# Reshaping a nanobody against a TonB family protein

The target is a TonB family protein from Cellvibrionales, possibly a single domain of it. The site of interest spans a valine-rich set of beta strands, with neighbouring loops, helical segments and several charged residues.

Target sequence: MRKLVSCFSSLLMLFSYSVYAREFCEDEVPIKSVPPAYPRIESPVGHSGYVVIEFIIDYKGEVTSPKVVVAVSEPTGRFAEPFAEAAIAALNQWSYEPRQIACESSQKFVFELTE

Starting nanobody: QVQLQESGGGSVQPGGSLTLSCAASGYTSSRRSIGWFRQAPGKENEGVAAIFPGVGFTTYADSVKGRFTISRDNAKDTVYLRMNSLKPEDTAIYYCASGVIWTDGGYSAKYWGQGTQVTVSS

Computed backbone of the complex, before any changes:
């Protein structure tokens, strides 16, 4: 098939395979976290909602591969996307303890007006 | 490649309770996003409840909040839907699914079980 079994590919594949090895997180707590900014939304009424993001904590303790899996807003659904964007922006600033194997986790972000 | 098996369906009177189970195996796991969906006769499929990786954040359809509870037992690789205060409107085929997406734009999932019938009638 491929006669040039490239040696460099073997070394990179081993490292890449380690990065691809994954398990599920348990109760990992971030060592650095910031809340999402409430989006600046022009609306006659305030909106509330929540977003759940699935992501990977890699071996360096960094957030990777964030994926929005829940995004809802009230009283209308118009603000679900702005909330999701704010949640991703916040999550990308988070960090965790380094670990030997990457793990899959999720995080819920709640958006409420402080009133 | 089918990796989800539902059980626990049946018939019950209004006000009764049932617990559905979803056994995960193979490529899926109770630790992944797992949800319950249902389809009533003549109606479109709708999301009921879902649980997500990590500490297990959950979401529920408005129509079942306070009555239904989703939970998981990772040692048994199983997700449960406890349904209390059942109403005739809850009559449907209930499906377990993995790879759940739940937004205001719709519900979807990647892998589906075969379904289990729940009937609530007087």
């Amino acid at each position: 098939m491929r006669k040039l079994v490239s040696c460099f590919s073997s070394l990179l594949m081993l490292f890449s395979y380690s990065v691809y090895a994954r398990e599920f997180c348990e109760d990992e707590v971030p060592i650095k976290s910031v809340p999402p900014a409430y989006p600046r939304i022009e609306s006659p009424v305030g909106h509330s909602g929540y977003v759940v993001i699935e992501f990977i904590i890699d071996y360096k303790g960094e957030v990777t591969s964030p994926k929005v899996v829940v995004a809802v807003s009230e009283p209308t659904g118009r603000f679900a996307e702005p909330f999701a964007e704010a949640a991703i922006a916040a999550l990308n600033q988070w960090s965790y303890e380094p670990r030997q194997i990457a793990c899959e986790s999720s995080q819920k972000f709640v958006f409420e007006l402080t009133e | 490649q089918v990796q989800l098996q539902e059980s626990g369906g049946g018939s019950v009177q209004p006000g009764g309770s049932l617990t559905l189970s979803c056994a995960a195996s193979g490529y899926t796991s109770s630790r992944r996003s797992i949800g319950w969906f249902r389809q009533a006769p003549g109606k479109e499929n709708e999301g009921v409840a879902a649980i997500f990786p990590g500490v297990g954040f959950t979401t529920y359809a408005d129509s079942v909040k306070g009555r239904f509870t989703i939970s998981r037992d990772n040692a048994k690789d199983t997700v449960y839907l406890r349904m209390n205060s059942l109403k005739p409107e809850d009559t449907a085929i209930y499906y377990c699914a993995s790879g759940v997406i739940w937004t205001d734009g719709g519900y979807s999932a990647k892998y589906w079980g075969q379904g289990t019938q729940v009937t609530v009638s007087s």

All structures and outcomes here are computed predictions, and none has been checked by experiment. Numbering runs sequentially along each chain, without an antibody scheme. Each step modifies the current lead, the best design so far, in its binding loops, CDR1 to CDR3.

## Step 1: Phe101

With phenylalanine in place of Ile101, the predicted interaction loses strength against the starting design. This CDR3 change trades a branched aliphatic side chain for a larger aromatic one. Neither version can be placed reliably on the target, so contacts offer no explanation.

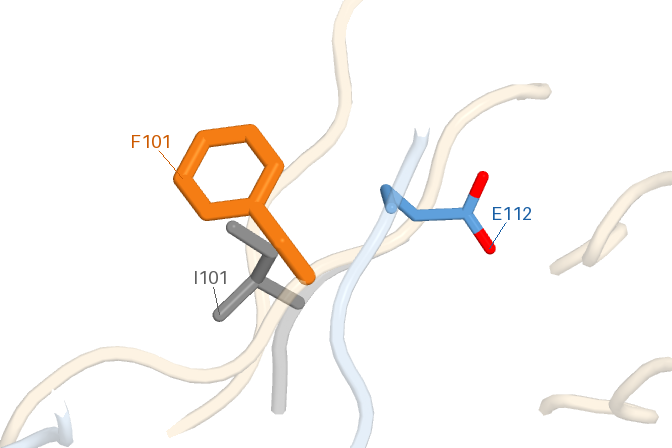
Phenylalanine (orange) in place of Ile101 (gray), with target Glu112 (blue) and the old binder laid onto the new pose. These views use one predicted model apiece and draw its polar contacts as dashes; the description keeps to bonds found in a majority of the models.

## Step 2: Leu52, Val57 and Gly59

Swap in leucine for Phe52, valine for Phe57 and glycine for Thr59, and the nanobody ends up a weaker predicted binder. CDR2 gives up two aromatic rings and gains a flexible glycine. The binding position stays uncertain, leaving the cause open.

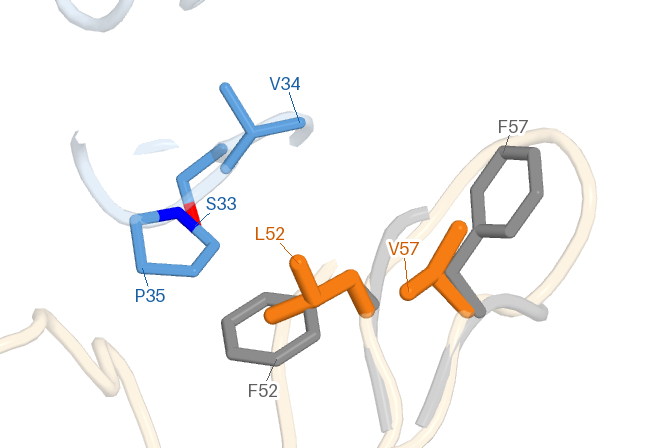
Leucine and valine in place of Phe52 and Phe57, overlaid in the new pose, with target Ser33, Val34 and Pro35.

## Step 3: Thr33, Asn101 and Ala103

With threonine in place of Ser33, asparagine in place of Ile101 and alanine in place of Thr103, predicted binding goes down. These CDR1 and CDR3 changes again yield no dependable complex to interpret. The starting design remains the current lead.

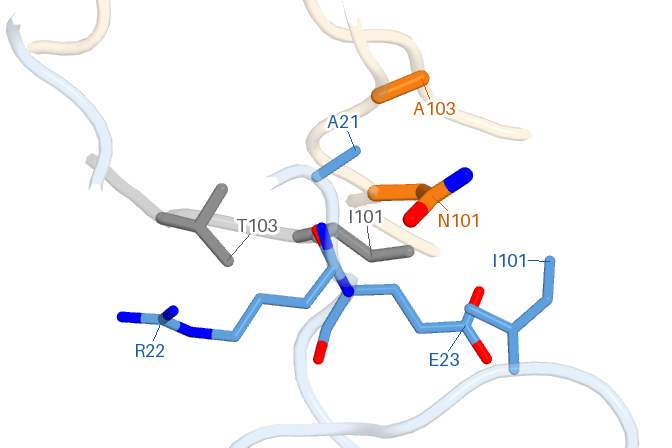
Asparagine and alanine in place of Ile101 and Thr103, overlaid in the new pose, with target Ala21, Arg22, Glu23 and Ile101.

## Step 4: Thr101 and Thr110

If threonine is introduced in place of both Ile101 and Lys110 in CDR3, the predicted verdict is a large improvement. This becomes the current lead, and it has a well-defined pose. Thr101 rests against target Val69, while Thr110 makes no lasting contact. Either change could be responsible.

The pose shows CDR2 covering the target's strands: Phe52 lies on target Val69 and Val70, and Phe57 on target Tyr50, Val52, Val70 and Lys108.

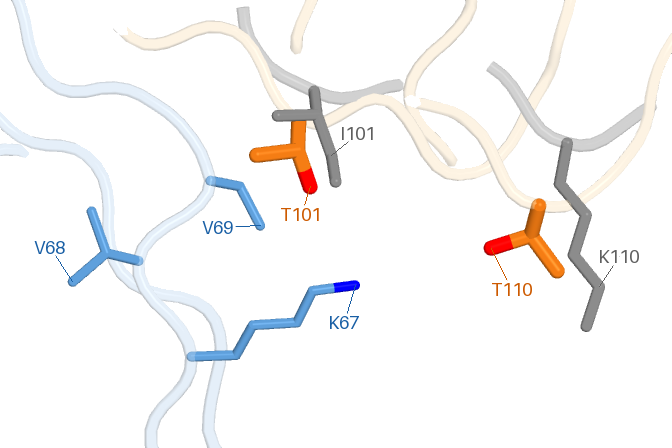
Threonines in place of Ile101 and Lys110, with target Lys67, Val68 and Val69.

## Step 5: Leu52, Ser54 and Thr57

The model estimates that leucine in place of Phe52, serine in place of Gly54 and threonine in place of Phe57 greatly diminish binding. The defined pose is lost. Removing both CDR2 rings probably leaves the target's valines poorly covered, though replacing Gly54, which grazes target Ser106, may also disturb the loop.

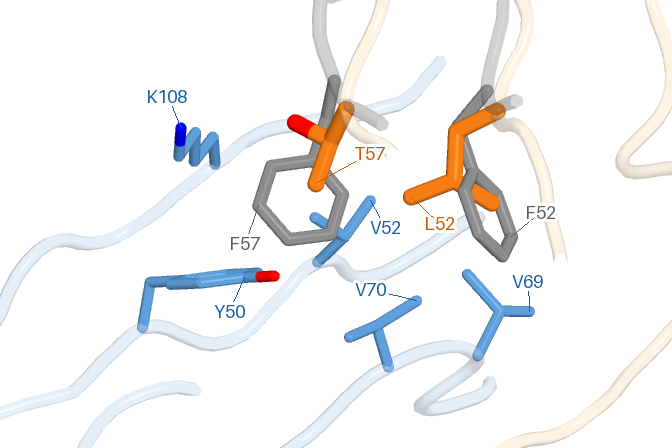
Threonine and leucine in place of Phe57 and Phe52, with target Tyr50, Val52, Val69, Val70 and Lys108.

## Step 6: Asn57 and Ser104

With asparagine in place of Phe57 and serine in place of Asp104, the modelled interaction loses much of its strength. No reliable pose remains. Polar asparagine plausibly suits the hydrophobic patch under CDR2 poorly. However, Asp104 in CDR3 may matter too, since it forms a backbone hydrogen bond with target Ala71 and lies against target Gly77 and Ala80.

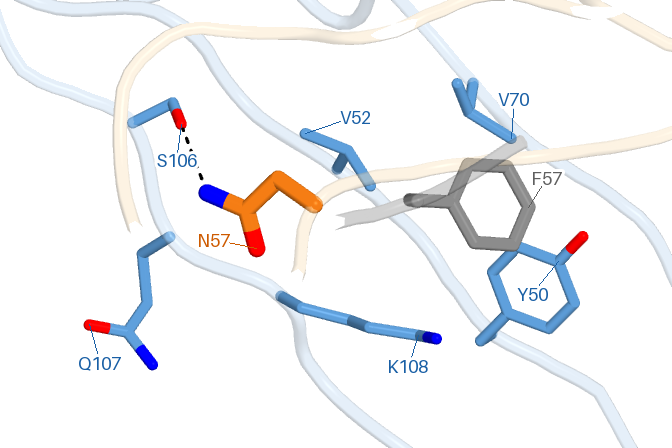
Asparagine in place of Phe57, with target Tyr50, Val52, Val70 and Lys108.

## Step 7: Leu55 and Asn104

Put leucine in place of Val55 and asparagine in place of Asp104, and the nanobody ends up a far weaker predicted binder. Its placement becomes uncertain again. In the current lead, Val55 of CDR2 fits against target Val52, Ser106, Gln107 and Lys108, where a longer side chain may be crowded. This step and the previous one both remove the charge of Asp104, but neither isolates it.

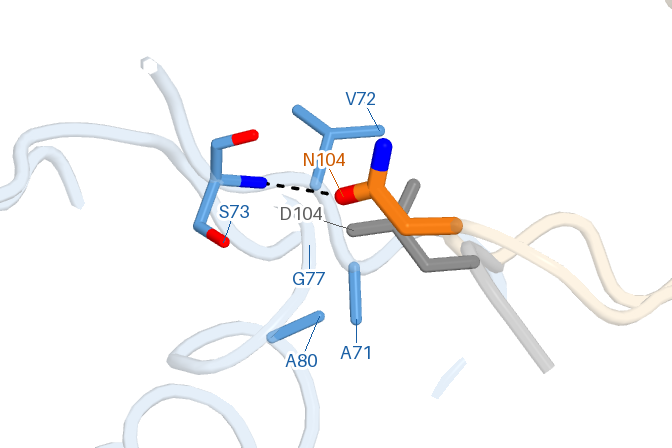
Asparagine in place of Asp104, with target Ala71, Gly77 and Ala80.

## Step 8: Val33

With valine in place of Ser33, expected binding goes down sharply. This CDR1 serine only brushes target Glu54, yet changing it alone leaves no trustworthy pose. A branched, nonpolar group may fit badly beside the carboxylate or shift the neighbouring loops. A light contact does not guarantee room for change.

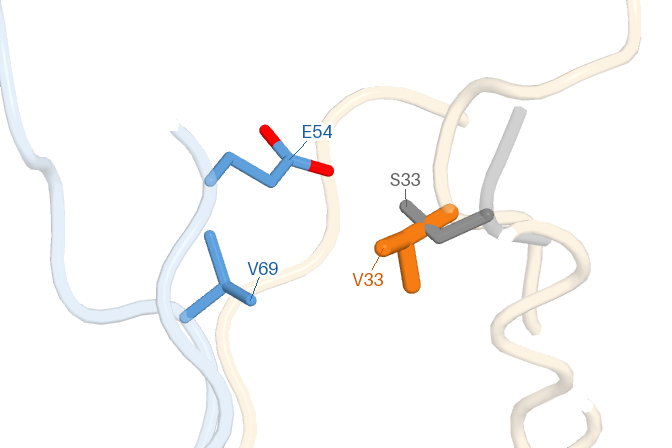
Valine in place of Ser33, with target Glu54 and Val69.

## Step 9: Trp52, Leu57 and Asp110

If tryptophan is introduced in place of Phe52, leucine in place of Phe57 and aspartate in place of Thr110, the prediction is an improvement. All three are carried forward.

CDR2 now touches less of the site, with Trp52 on target Val70 and Leu57 on target Tyr50 and Val70, but both remain hydrophobic. Asp110 forms a salt bridge with target Lys67, where threonine had no steady partner. The charge pair may contribute, although its share cannot be separated.

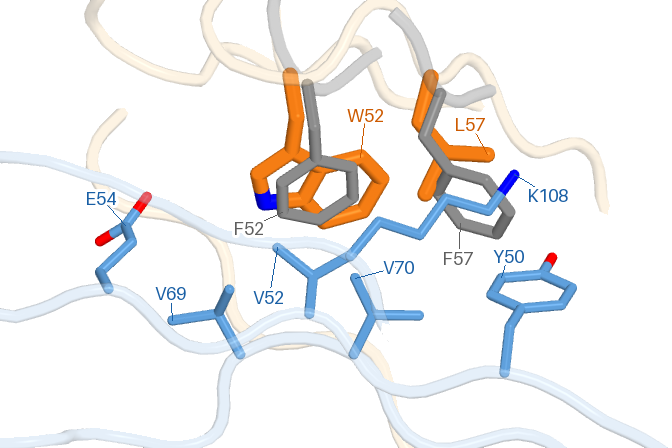
Leucine and tryptophan in place of Phe57 and Phe52, with target Tyr50, Val52, Val69 and Val70.

## Step 10: Phe100

The model estimates that phenylalanine in place of Val100 diminishes binding. Valine skims target Val69, and the ring adds only a glancing contact with target Lys67. Further along CDR3, Trp102 and Asp104 lose their backbone hydrogen bonds to target Ala71, and Thr103 loses its packing there. The bulk seems to pull the loop off the target strand, outweighing new contacts from Arg31 to target Glu26 and from Trp52 to target Val69.

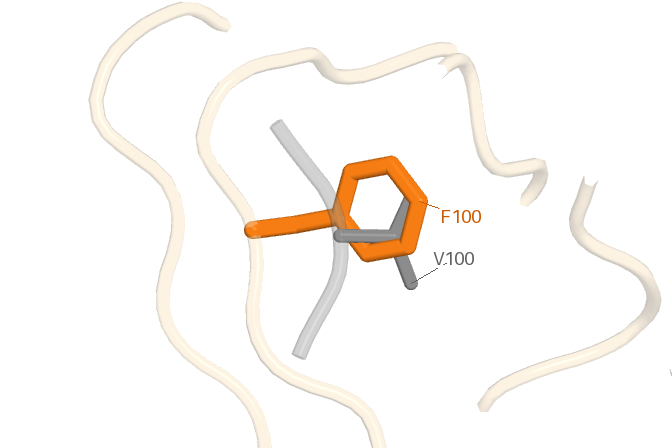
Phenylalanine in place of Val100, with no target residue near enough to draw.

## Step 11: Arg99 and Ile103

With arginine in place of Gly99 and isoleucine in place of Thr103, the predicted interaction gains strength, and both CDR3 changes enter the current lead. Position 99 has no steady target contact before or after. Position 103 shifts from target Val70 and Ala71 to Val68 and Ala71, a nonpolar surface that should suit isoleucine. In CDR1, Arg32 also gains a salt bridge with target Glu104.

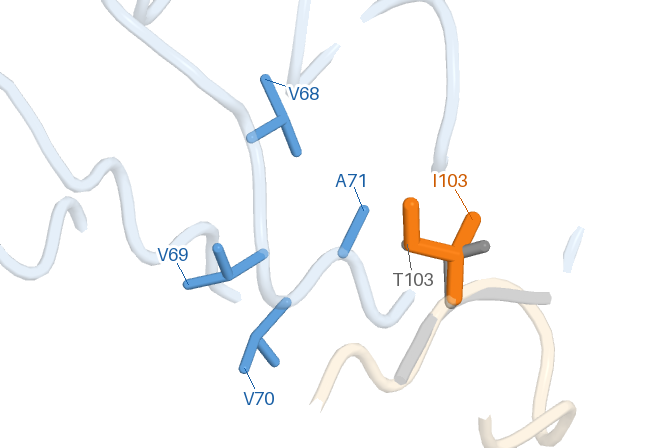
Isoleucine in place of Thr103, with target Val68 through Ala71.

## Step 12: Phe27

Swap in phenylalanine for Tyr27, and the nanobody ends up a much weaker binder in the model. Only a hydroxyl is removed, but this CDR1 position loses its contact with target Ala21. Thr28 takes over from Ser29 against target Phe24, and Val55 leaves target Val52 and Ser106. Such distant effects suggest a shift in how the nanobody sits.

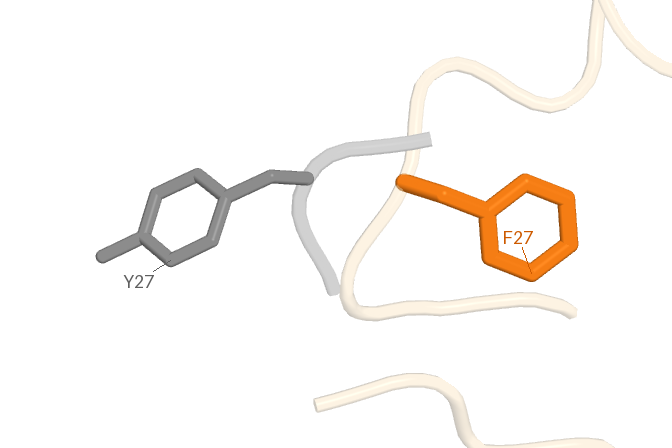
Phenylalanine in place of Tyr27, overlaid in the new pose, with no target residue near enough to draw.

## Step 13: Tyr102

With tyrosine in place of Trp102, computed binding goes up, and the change is kept. This CDR3 position retains its backbone hydrogen bonds to target Val69 and Ala71 and its packing against target Val72, and now also meets target Val70. The smaller ring may settle more snugly along the strand.

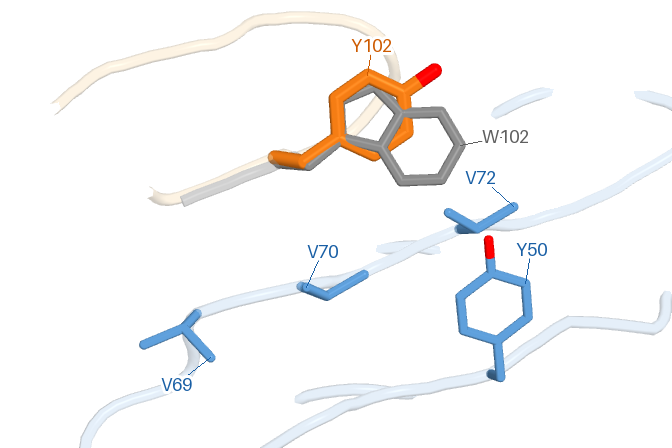
Tyrosine in place of Trp102, with target Tyr50, Val69, Val70 and Val72.

## Step 14: Ser31 and Val103

If serine is introduced in place of Arg31 and valine in place of Ile103, predicted binding is impaired. Arg31 in CDR1 lies against target Phe24, hydrogen bonds to the backbone of target Cys25 and pairs with target Glu28. The short serine does none of this, and the bridge from Arg32 to target Glu104 also disappears. Val103 still touches target Ala71, so the CDR1 losses are the likelier cause.

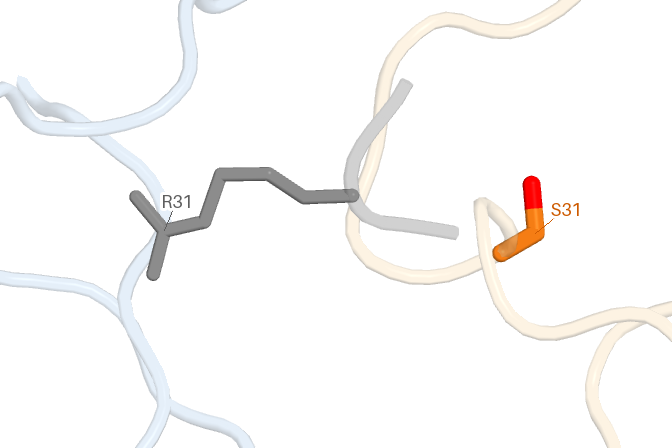
Serine in place of Arg31, overlaid in the new pose, with no target residue near enough to draw.

## Step 15: Glu27 and Phe103

The model estimates that glutamate in place of Tyr27 and phenylalanine in place of Ile103 diminish binding. Phe103 reaches beyond target Ala71 to Val68, Ala80, Glu81 and Ala84. Meanwhile, position 27 loses its faint contact with target Ala21, and Arg31 its bridge to target Glu28. A negative charge may be unwelcome near this acidic loop, or the ring may crowd its surroundings. More contacts need not mean a better fit.

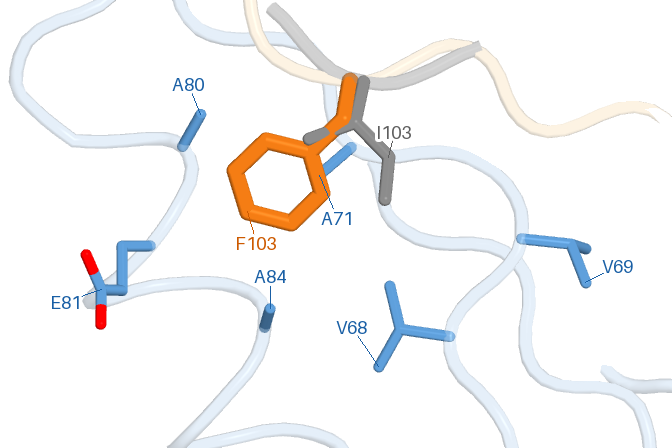
Phenylalanine in place of Ile103, with target Val68, Ala71, Ala80, Glu81 and Ala84.

## Step 16: Tyr29, Gly52 and Glu102

With tyrosine in place of Ser29, glycine in place of Trp52 and glutamate in place of Tyr102, the predicted interaction weakens greatly. No dependable pose survives. Each loop has a contact altered: Ser29 against target Phe24, Trp52 against target Val70, and Tyr102 along the same strand. Deleting one ring and replacing another with a charge probably suits those valines poorly.

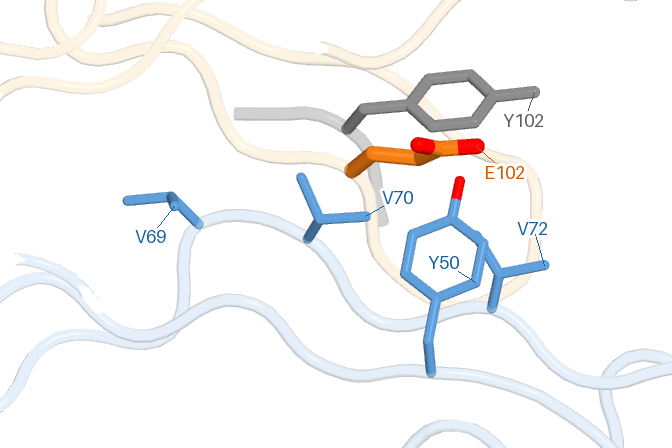
Glutamate in place of Tyr102, with target Tyr50, Val69, Val70 and Val72.

## Step 17: Gly99

Put glycine back in place of Arg99, and the nanobody is expected to bind much like the current lead, which is retained. Neither residue holds a target contact. This suggests that Ile103 supplies the gain in step 11. The bridge from Arg31 to target Glu28 is lost without evident cost, so its loss alone is unlikely to explain steps 14 and 15.

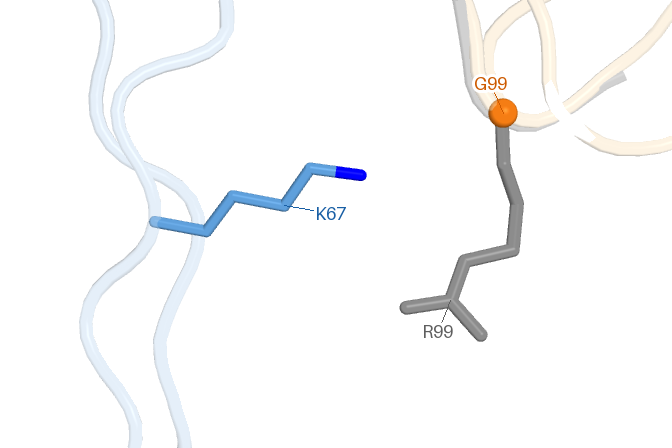
Glycine in place of Arg99, with target Lys67.

## Step 18: Arg29 and Ile101

With arginine in place of Ser29 and isoleucine in place of Thr101, predicted binding stays about level, and neither change is kept. Position 29 leaves target Phe24. Ile101 touches target Lys67 as well as Val69, while Asp110 loses its bridge to that lysine. Gains and losses may cancel, but in this setting the pose does not require threonine at 101.

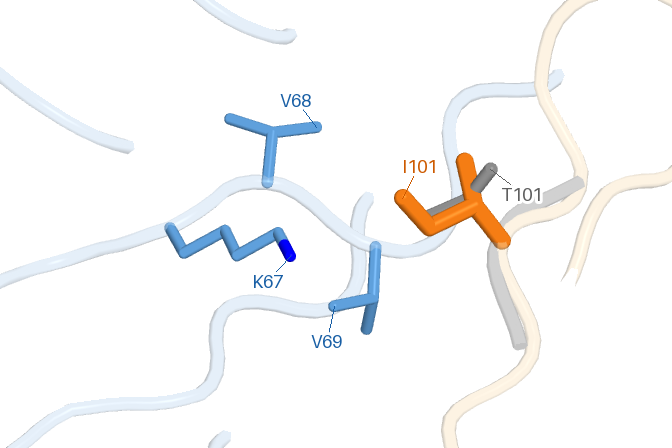
Isoleucine in place of Thr101, with target Lys67, Val68 and Val69.

## The resulting design

The best design overall comes from step 13, with a confidently modelled interface and far better predicted binding than the start. It carries Trp52, Leu57, Arg99, Thr101, Tyr102, Ile103 and Asp110.

Final sequence: QVQLQESGGGSVQPGGSLTLSCAASGYTSSRRSIGWFRQAPGKENEGVAAIWPGVGLTTYADSVKGRFTISRDNAKDTVYLRMNSLKPEDTAIYYCASRVTYIDGGYSADYWGQGTQVTVSS

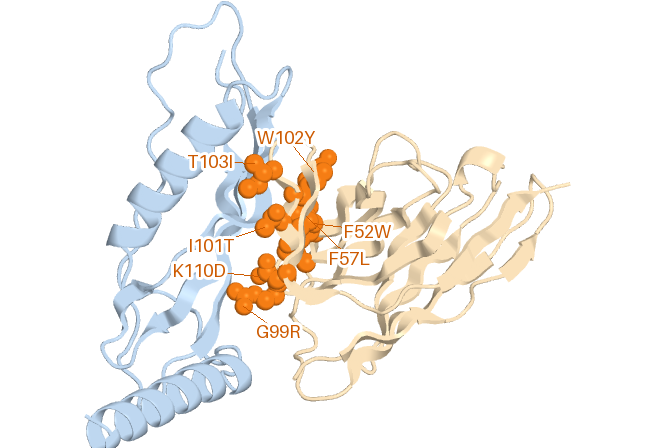
The final complex, with the target pale blue, the binder pale orange and side chains that differ from the start as orange spheres.

## What this target wants from a binder

The predictions favor a CDR3 that runs along the target strand from Val68 to Val72, held by backbone hydrogen bonds from Tyr102 and Asp104. Tyrosine is preferred to tryptophan at 102, isoleucine appears to suit 103, and 101 can accommodate threonine or isoleucine. Aspartate is the cautious choice at 104.

In CDR2, they favor hydrophobic cover for target Tyr50, Val52 and Val70: an aromatic ring at binder position 52, valine at 55, and leucine or phenylalanine at 57. Around this core, Arg31 and Arg32 lie against target Phe24 and pair with target Glu28 and Glu104, while Asp110 meets target Lys67. The Glu28 and Lys67 bridges each appear dispensable.

The clearest things to avoid, each tested alone, are phenylalanine at 27 or 100 and valine at 33, all positions with little direct contact. Combined changes also argue, less directly, against shortening Arg31 or putting very small or polar residues over the target's valines.